# Nanobody changes against a Paenibacillus VOC domain protein

The target was a VOC domain-containing protein from Paenibacillus, possibly a single domain of the full protein.

Target sequence: MTGAKHGEIARRSGELKEPRLVIRVDDVEGMIERIMQSGGKIIKQRTEIAEIGMVYASFEDTEGNIVNIVGDM

The site comprised the target's strand residues Val22, Arg24, Ile49, Met54, Tyr56, Asn68 and Val70, and its loop residues Lys17, Glu18, Pro19, Arg20, Glu51 and Ile52. The binder was a 123-residue nanobody (VHH).

Starting sequence: QVQLVESGGGLVQAGGSLRLSCAASGRTFSLGTMGWFRQAPGKERESVAAIYLSDGDTHYADSVKGRFTISRDNSKNTVYLQMNSLKPEDTAVYYCAAAPMEVTTFEELYAYWGQGTQVTVSS

Predicted structure:
């Protein structure tokens, strides 16, 4: 059973501005599918980061912004 | 796996300069980030500067803009933090860190960390 969960905008560190959006989601695979169906362009396929127990992907939205999707493994 | 080794820390008078180095070995990231964080006594660790390894784009905390410069050398696995016009409030342990994605401030996404190098700026 898979279900979409809302994404979450990670909080930006105080003085340093984050140049690319990072969205934390419960289901990275499902979010990737929705992005592709909505016309987003996948830049980085699902990649596991075993050292910190996370998975991520990157896409370019329809306005050209780079967005990172991250979740727990 | 990636190993990060910092060097270049030390004691310097206010107004002085230091250059920190971070040598990375092991796997590298074609779209990754290397960055510097610092933790001053009694404070939370904070992002200082980051460089994207794909295109060399750089980002800085407001408190260090115009004074610090992050760069990488042509051998591709070493980054530097040139710290000019140092102030006592720059005193901290400085950490090199690497992330597999293009990120600047989200410390939890940096998977690899060095042991840190002390920078002390005397008045």
């Amino acid at each position: 059973m898979t279900g979409a969960k809302h994404g979450e905008i990670a909080r930006r560190s105080g003085e340093l501005k984050e140049p690319r959006l990072v969205i934390r989601v419960d289901d990275v695979e499902g979010m990737i599918e929705r992005i592709m169906q909505s016309g987003g362009k996948i830049i980085k396929q699902r990649t596991e980061i075993a050292e910190i127990g996370m998975v991520y992907a990157s896409f370019e939205d329809t306005e050209g912004n780079i967005v990172n999707i991250v979740g727990d493994m | 796996q990636v190993q990060l080794v910092e060097s270049g820390g030390g004691l310097v008078q206010a107004g002085g300069s230091l250059r920190l180095s971070c040598a990375a070995s092991g796997r590298t990231f074609s779209l990754g980030t290397m960055g510097w964080f610092r933790q001053a006594p009694g404070k939370e660790r904070e992002s200082v500067a980051a460089i994207y390894l794909s295109d060399g784009d750089t980002h800085y905390a407001d408190s260090v803009k115009g004074r610090f410069t992050i760069s990488r050398d042509n051998s591709k696995n070493t980054v530097y933090l040139q710290m000019n016009s140092l102030k006592p409030e720059d005193t901290a342990v400085y950490y090199c860190a690497a992330a597999p994605m293009e990120v600047t401030t989200f410390e939890e996404l940096y998977a690899y960390w060095g042991q840190g190098t002390q920078v002390t700026v005397s008045s």

Residues were numbered sequentially along each chain, without an antibody numbering scheme. All structures and binding outcomes here were computer predictions, with nothing measured. The starting design could not be placed reliably on the target, and it served as the initial best design so far.

## Candidate 1: L31Y and Y52I

When L31Y in CDR1 and Y52I in CDR2 were put into the binder, predicted affinity held about level. One loop gained an aromatic ring and the other lost one. With no reliable pose before or after, contacts offered no explanation, and the starting design was kept.

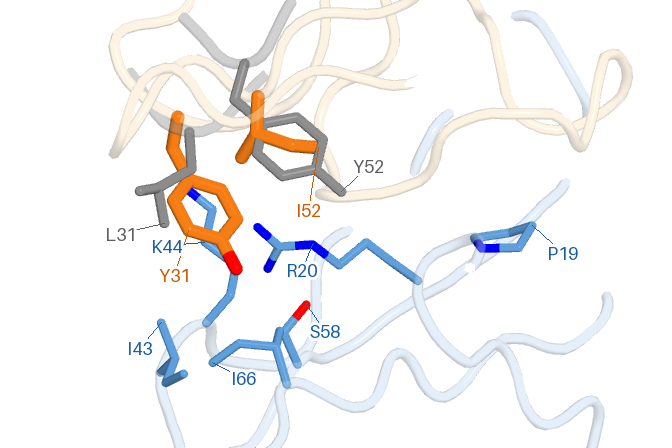
L31Y and Y52I with target Pro19, Arg20 and Ile66; close-ups show old side chains in gray, new ones in orange and target residues in blue. In every panel, a dashed line is a polar contact in that particular model; the description keeps to bonds found in a majority of the models.

## Candidate 2: L109M and Y112A

Against the best design so far, L109M with Y112A gave weaker predicted binding. In CDR3, a branched side chain became a flexible one and a tyrosine shrank to alanine. The placement stayed uncertain, so no lost contact could be identified. Both changes were dropped.

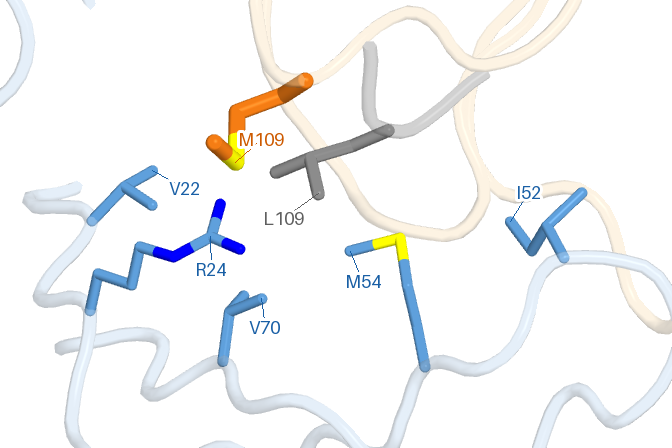
L109M with target Val22, Met54 and Val70.

## Candidate 3: E102Q and V103K

The modelled interface after E102Q and V103K was plausibly less stable. Removing an acid and adding a base made CDR3 more positive, which may have been unfavorable at a site containing arginines, though there was no dependable pose to check. The pair was discarded.

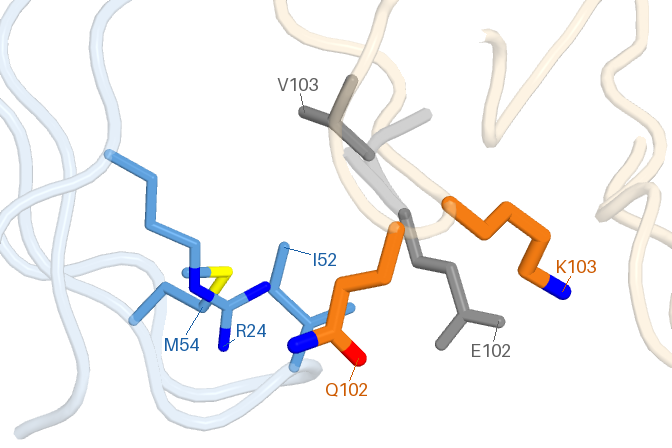
E102Q and V103K with target Arg24, Ile52 and Met54, the old binder overlaid on the new pose.

## Candidate 4: E102K and T104K

With E102K and T104K in the binder, predicted affinity fell. This was a larger shift toward positive charge in the same stretch of CDR3. Repulsion was again a possible reason, but the binder's position remained unresolved. Neither lysine was kept.

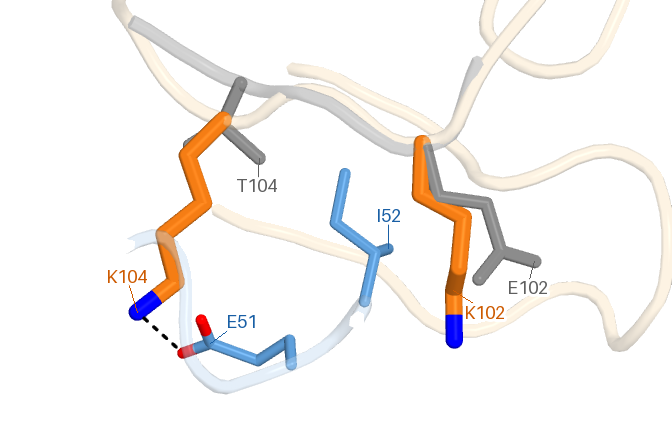
E102K and T104K with target Glu51 and Ile52, the old binder overlaid on the new pose.

## Candidate 5: V103H and F106E

V103H with F106E was predicted to bind more weakly than the best design so far. Two hydrophobic CDR3 side chains became polar or charged. No trustworthy contacts were available to show which mattered, and both changes were set aside.

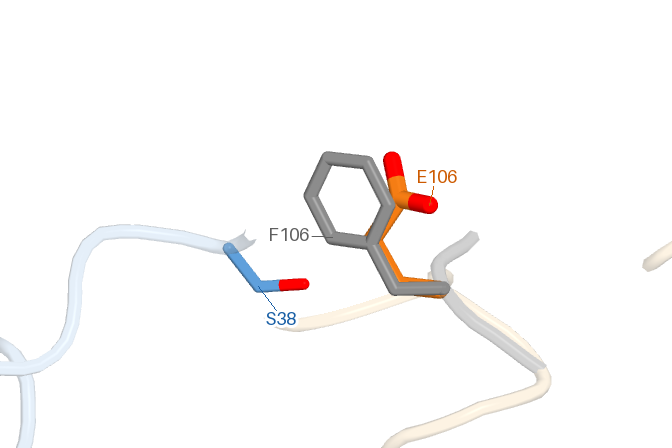
F106E with target Ser38, the old binder overlaid on the new pose.

## Candidate 6: P100F, V103R and F106V

After P100F, V103R and F106V, the computed interface looked less stable. CDR3 lost a rigid proline, gained a positive charge and had its phenyl ring moved earlier in the loop. The pose was too uncertain to separate these effects, and none of the changes was retained.

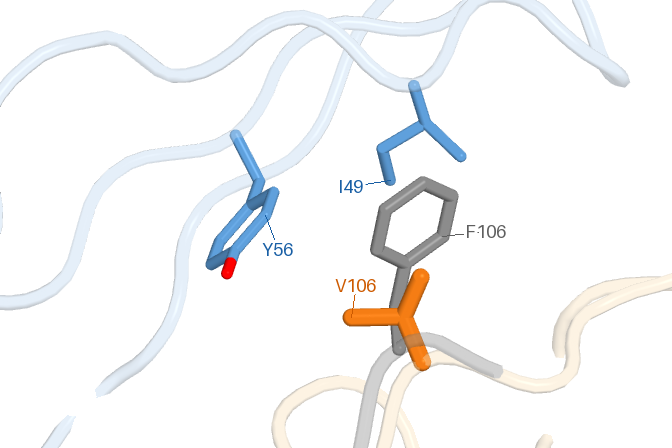
F106V with target Ile49 and Tyr56, the old binder overlaid on the new pose.

## Candidate 7: E102D and T105Y

When E102D and T105Y went in, expected affinity stayed about the same. Unlike the earlier changes at binder position 102, aspartate preserved the negative charge, which may explain why it was tolerated. No clear pose emerged, and the starting design stayed in place.

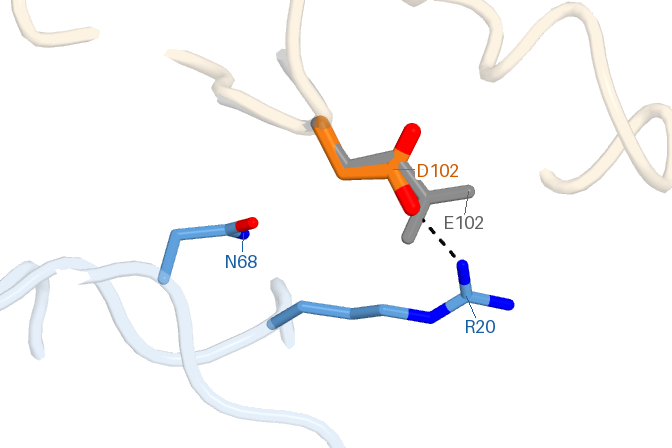
E102D with target Arg20 and Asn68, the old binder overlaid on the new pose.

## Candidate 8: E102W and V103H

Compared with the best design so far, E102W with V103H was weaker in prediction and was dropped. Contacts could not be assigned. Every candidate that had removed the binder's acid at 102 or replaced its Val103 had lost ground, although neither change had been made alone.

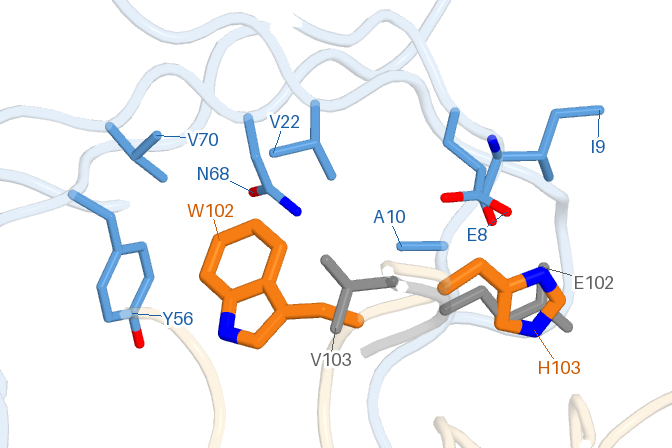
E102W and V103H with target Tyr56, Asn68 and Val70, the old binder overlaid on the new pose.

## Candidate 9: T105V and L109S

The predicted interface following T105V and L109S was plausibly less stable. Valine kept roughly the shape of threonine, while serine removed most of a hydrophobic side chain. That loss might have mattered, but without a settled pose this was a guess. The pair was not kept.

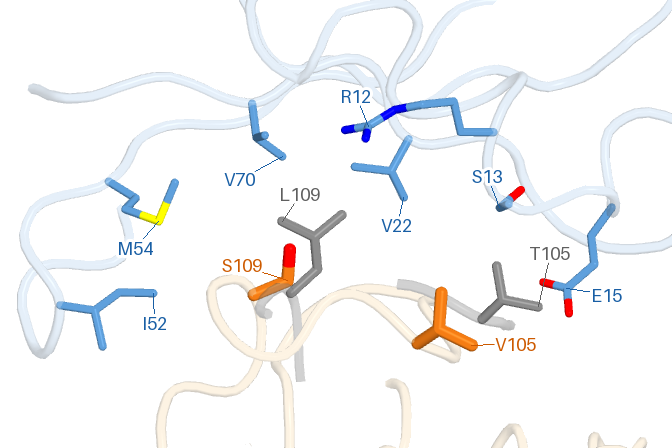
T105V and L109S with target Val22, Met54 and Val70.

## Candidate 10: E102D, T105P and F106E

With E102D, T105P and F106E introduced, predicted affinity was roughly unchanged, and the starting design remained the reference. The binder still lacked a credible placement. Because F106E appeared here without a net loss, it could not simply be blamed for the result of candidate 5.

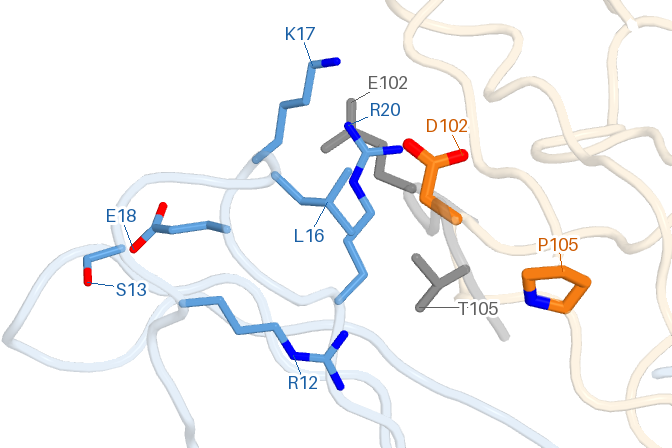
E102D and T105P with target Lys17, Glu18 and Arg20.

## Candidate 11: M101I and F106Y

Set against the best design so far, M101I with F106Y was about equivalent in predicted binding. Both were conservative changes, one staying hydrophobic and the other aromatic. They left the pose undefined and were not adopted.

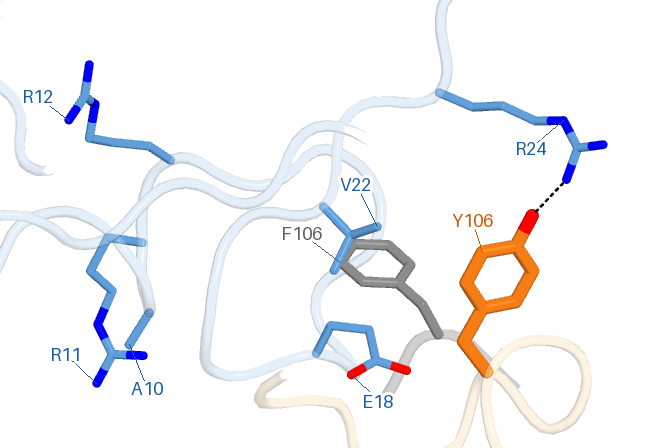
F106Y with target Glu18, Val22 and Arg24.

## Candidate 12: T104I and F106L

The modelled interface after T104I and F106L was plausibly as stable as before. Placing medium-sized aliphatic side chains at these two CDR3 positions did not settle the binder on the target, so there were no contacts to interpret. The starting design was retained.

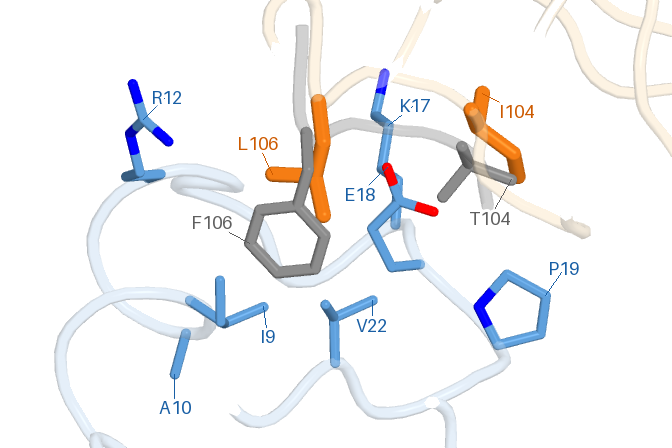
T104I and F106L with target Glu18, Pro19 and Val22.

## Candidate 13: P100V and T104W

When P100V and T104W were put into CDR3, predicted affinity rose. A well-defined pose appeared for the first time. The binder's Val100 rested against the target's Ile49 and Tyr56, and its Trp104 lay on target Pro19.

Valine suited that hydrophobic strand surface, and a broad indole is a common partner for a proline ring. Removing the binder's own proline may also have let the loop take a different shape. The credit could not be divided between the two changes, and this candidate became the best design so far.

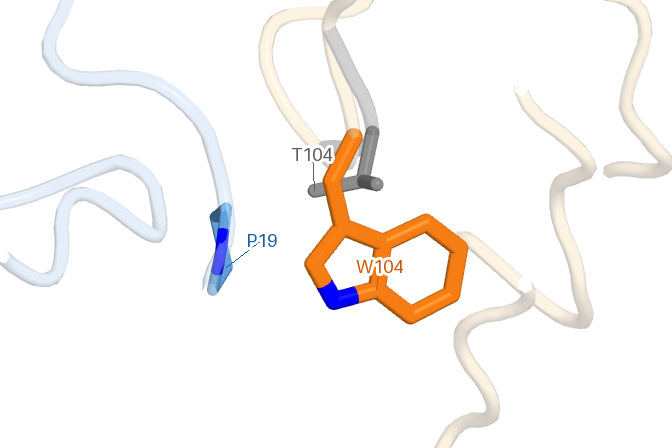
T104W with target Pro19, the old binder overlaid on the new pose.

## Candidate 14: H59F

H59F bound more strongly in prediction than the best design so far. In CDR2, His59 had touched only the target's Pro19, whereas Phe59 covered Lys17, Glu18 and Pro19.

As a single change, it could take the credit. The larger, less polar ring probably fitted better along this target loop, where even charged residues offer nonpolar carbon atoms to pack against. Phe59 was carried forward.

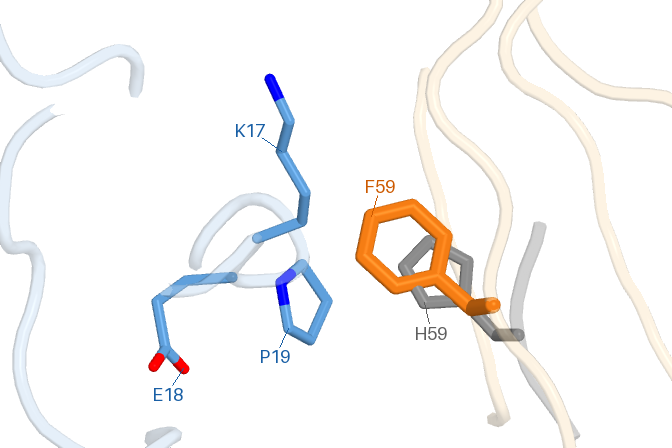
H59F with target Lys17, Glu18 and Pro19.

## Candidate 15: F59Y, L109I and A111I

After F59Y, L109I and A111I, the predicted interface was much less stable, and the pose was no longer reliable. Beforehand, the binder's Phe59 had covered target Lys17 to Pro19, Leu109 had leaned on target Met54, and Ala111 had only grazed target Ile49, Glu51 and Ile52.

An added hydroxyl, a shifted branch point or extra bulk where alanine sat could each have spoiled a close fit. The cause was not isolated, and all three changes were discarded.

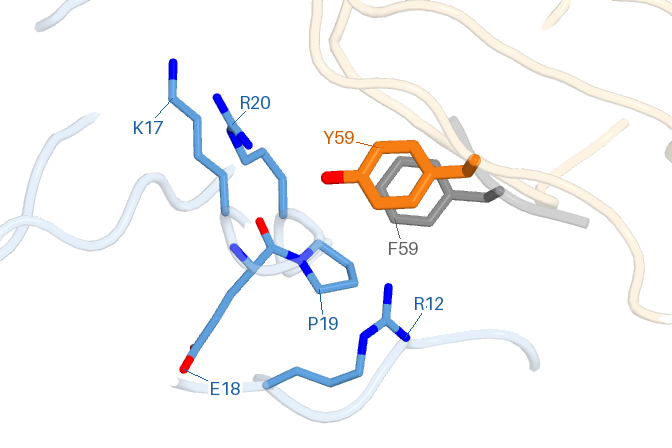
F59Y with target Lys17, Glu18, Pro19 and Arg20.

## Candidate 16: Y52F, M101T and F106D

With Y52F, M101T and F106D in the binder, predicted affinity fell sharply, and the pose shifted. Phe52 packed on target Pro19 and Arg20 but lacked the hydrogen bond that Tyr52 had made to the Arg20 backbone. Met101 had reached target Tyr56, Asn68 and Val70, while the shorter Thr101 reached only Tyr56. Asp106 gave up packing on target Val22 for a salt bridge with Arg24 and a backbone hydrogen bond to Glu18.

Elsewhere, the binder's Trp104 and Thr105 gained hydrogen bonds to target Glu18. However, its Phe59 left target Lys17 and Glu18, and its Val100 lost a backbone hydrogen bond to target Tyr56. The new polar contacts apparently did not make up for the losses, and the changes were dropped.

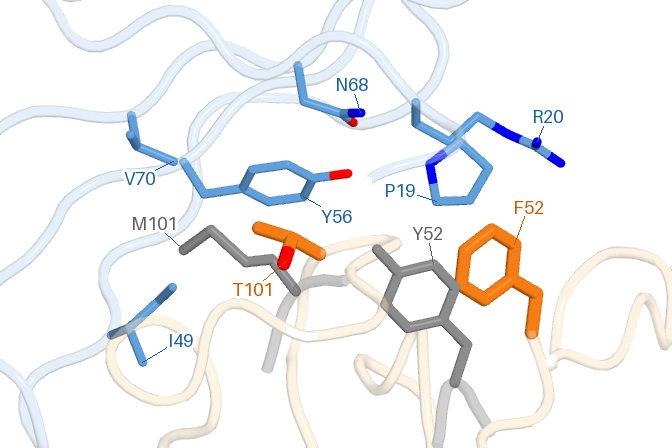
Y52F and M101T with target Pro19, Arg20, Tyr56, Asn68 and Val70.

## Candidate 17: M101L and E108M

Relative to the best design so far, M101L with E108M gave stronger predicted binding. The binder's Leu101 kept contact with target Tyr56 and Asn68 but no longer reached Val70. Glu108 had formed a salt bridge with target Arg24, whereas Met108 merely brushed Arg24 and Ile52. The binder's Val100 also lost its packing and backbone hydrogen bond with target Tyr56.

These contacts did not explain the gain. Leucine's lower flexibility, or having one less charge to strip of water, might have helped. Both changes were carried forward.

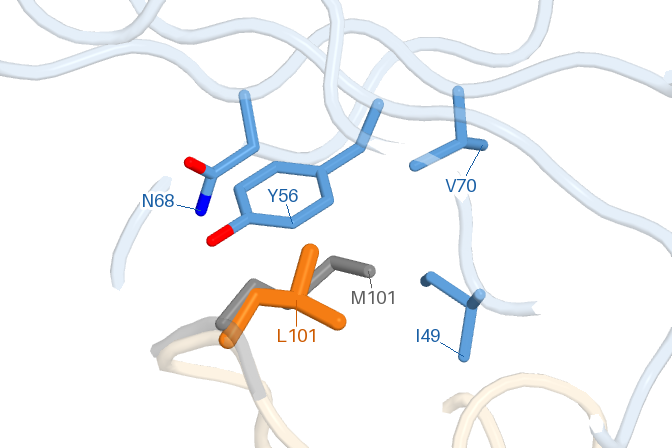
M101L with target Ile49, Tyr56, Asn68 and Val70.

## Candidate 18: E102Q and Y112R

The computed interface after E102Q and Y112R was far less stable, and the binder lost its defined placement. Its Glu102 had packed against target Arg20 and formed a salt bridge with it, while making a backbone hydrogen bond to target Asn68. Its Tyr112 had packed on and hydrogen-bonded to target Glu51.

Glutamine could not preserve the charge pairing, and arginine removed the aromatic ring, with no sign of rescue from its opposite charge to Glu51. Either could have been responsible, since earlier candidates lacking the acid at 102 or the tyrosine at 112 had also fared worse. Neither change was kept.

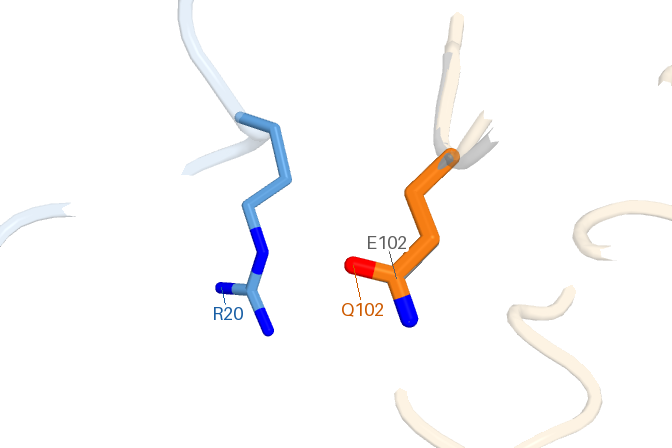
E102Q with target Arg20, the variant overlaid on the earlier design's pose.

## Candidate 19: T105G, F106W and E107P

When T105G, F106W and E107P were put into the binder, predicted affinity rose. Trp106 packed on target Val22, as Phe106 had. Binder positions 105 and 107 made no persistent target contact before or after.

With the same partners at all three positions, the contacts left the reason open. The larger ring may have covered Val22 more fully, or flexible glycine and rigid proline may have favored a suitable turn around it. All three changes were kept.

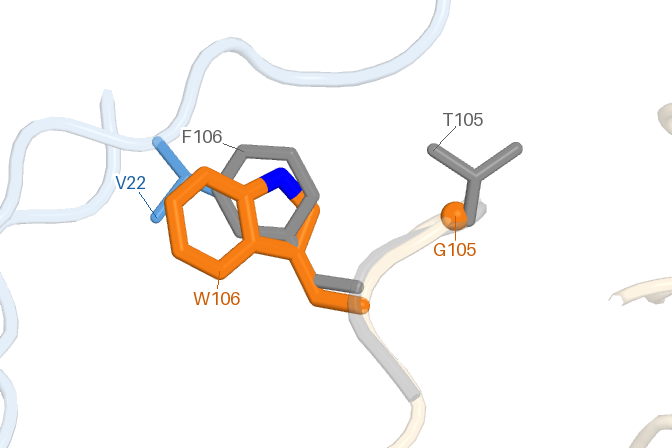
T105G and F106W with target Val22.

## The final design

Candidate 19 was the best overall, with a confidently modelled interface and far stronger predicted binding than the start. It carried H59F, P100V, M101L, T104W, T105G, F106W, E107P and E108M.

Final sequence: QVQLVESGGGLVQAGGSLRLSCAASGRTFSLGTMGWFRQAPGKERESVAAIYLSDGDTFYADSVKGRFTISRDNSKNTVYLQMNSLKPEDTAVYYCAAAVLEVWGWPMLYAYWGQGTQVTVSS

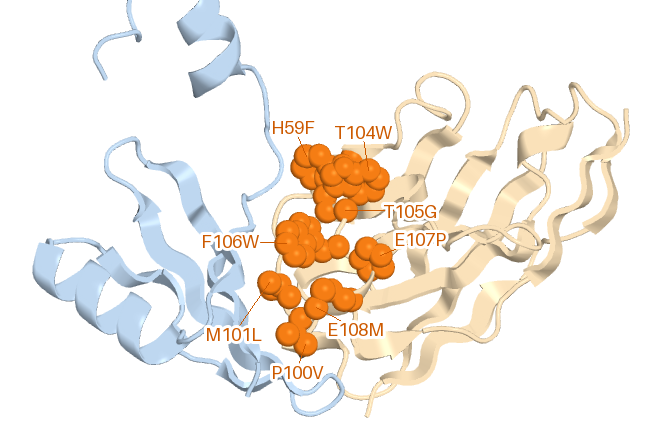
The whole final complex, with the target in pale blue, the binder in pale orange and side chains that differ from the start as orange spheres.

## What the predictions favored at this target

The predictions favored a largely hydrophobic CDR3 laid across the target's strands. In the final model, the binder's Val100 packed on target Ile49 and, once again, Tyr56, while Leu101 packed on Tyr56 and Asn68. Binder Trp106 covered target Val22, Met108 now rested on Met54, and Leu109 met Val22, Met54 and Val70.

The target loop around Pro19 was best served by aromatic rings, with binder Phe59 on Glu18 and Pro19 and binder Trp104 on Pro19. Only Phe59 had been tested by itself.

The favored polar contacts were specific. Binder Glu102 paired with target Arg20 and hydrogen-bonded through its backbone to Asn68, and binder Asp57, never varied, paired with target Lys17. Binder Tyr52 hydrogen-bonded to the target's Arg20 backbone, and Tyr112 to target Glu51. Binder positions 105 and 107 had no lasting contacts and accepted glycine and proline.

The predictions argued against removing the acid at binder position 102, putting basic or histidine side chains at 103, and replacing Leu109 or Tyr112, although each warning came from combined changes. They also gave little reason to pursue a salt bridge with target Arg24 at the expense of hydrophobic packing: one candidate gained such a bridge and did far worse, while another lost one and improved.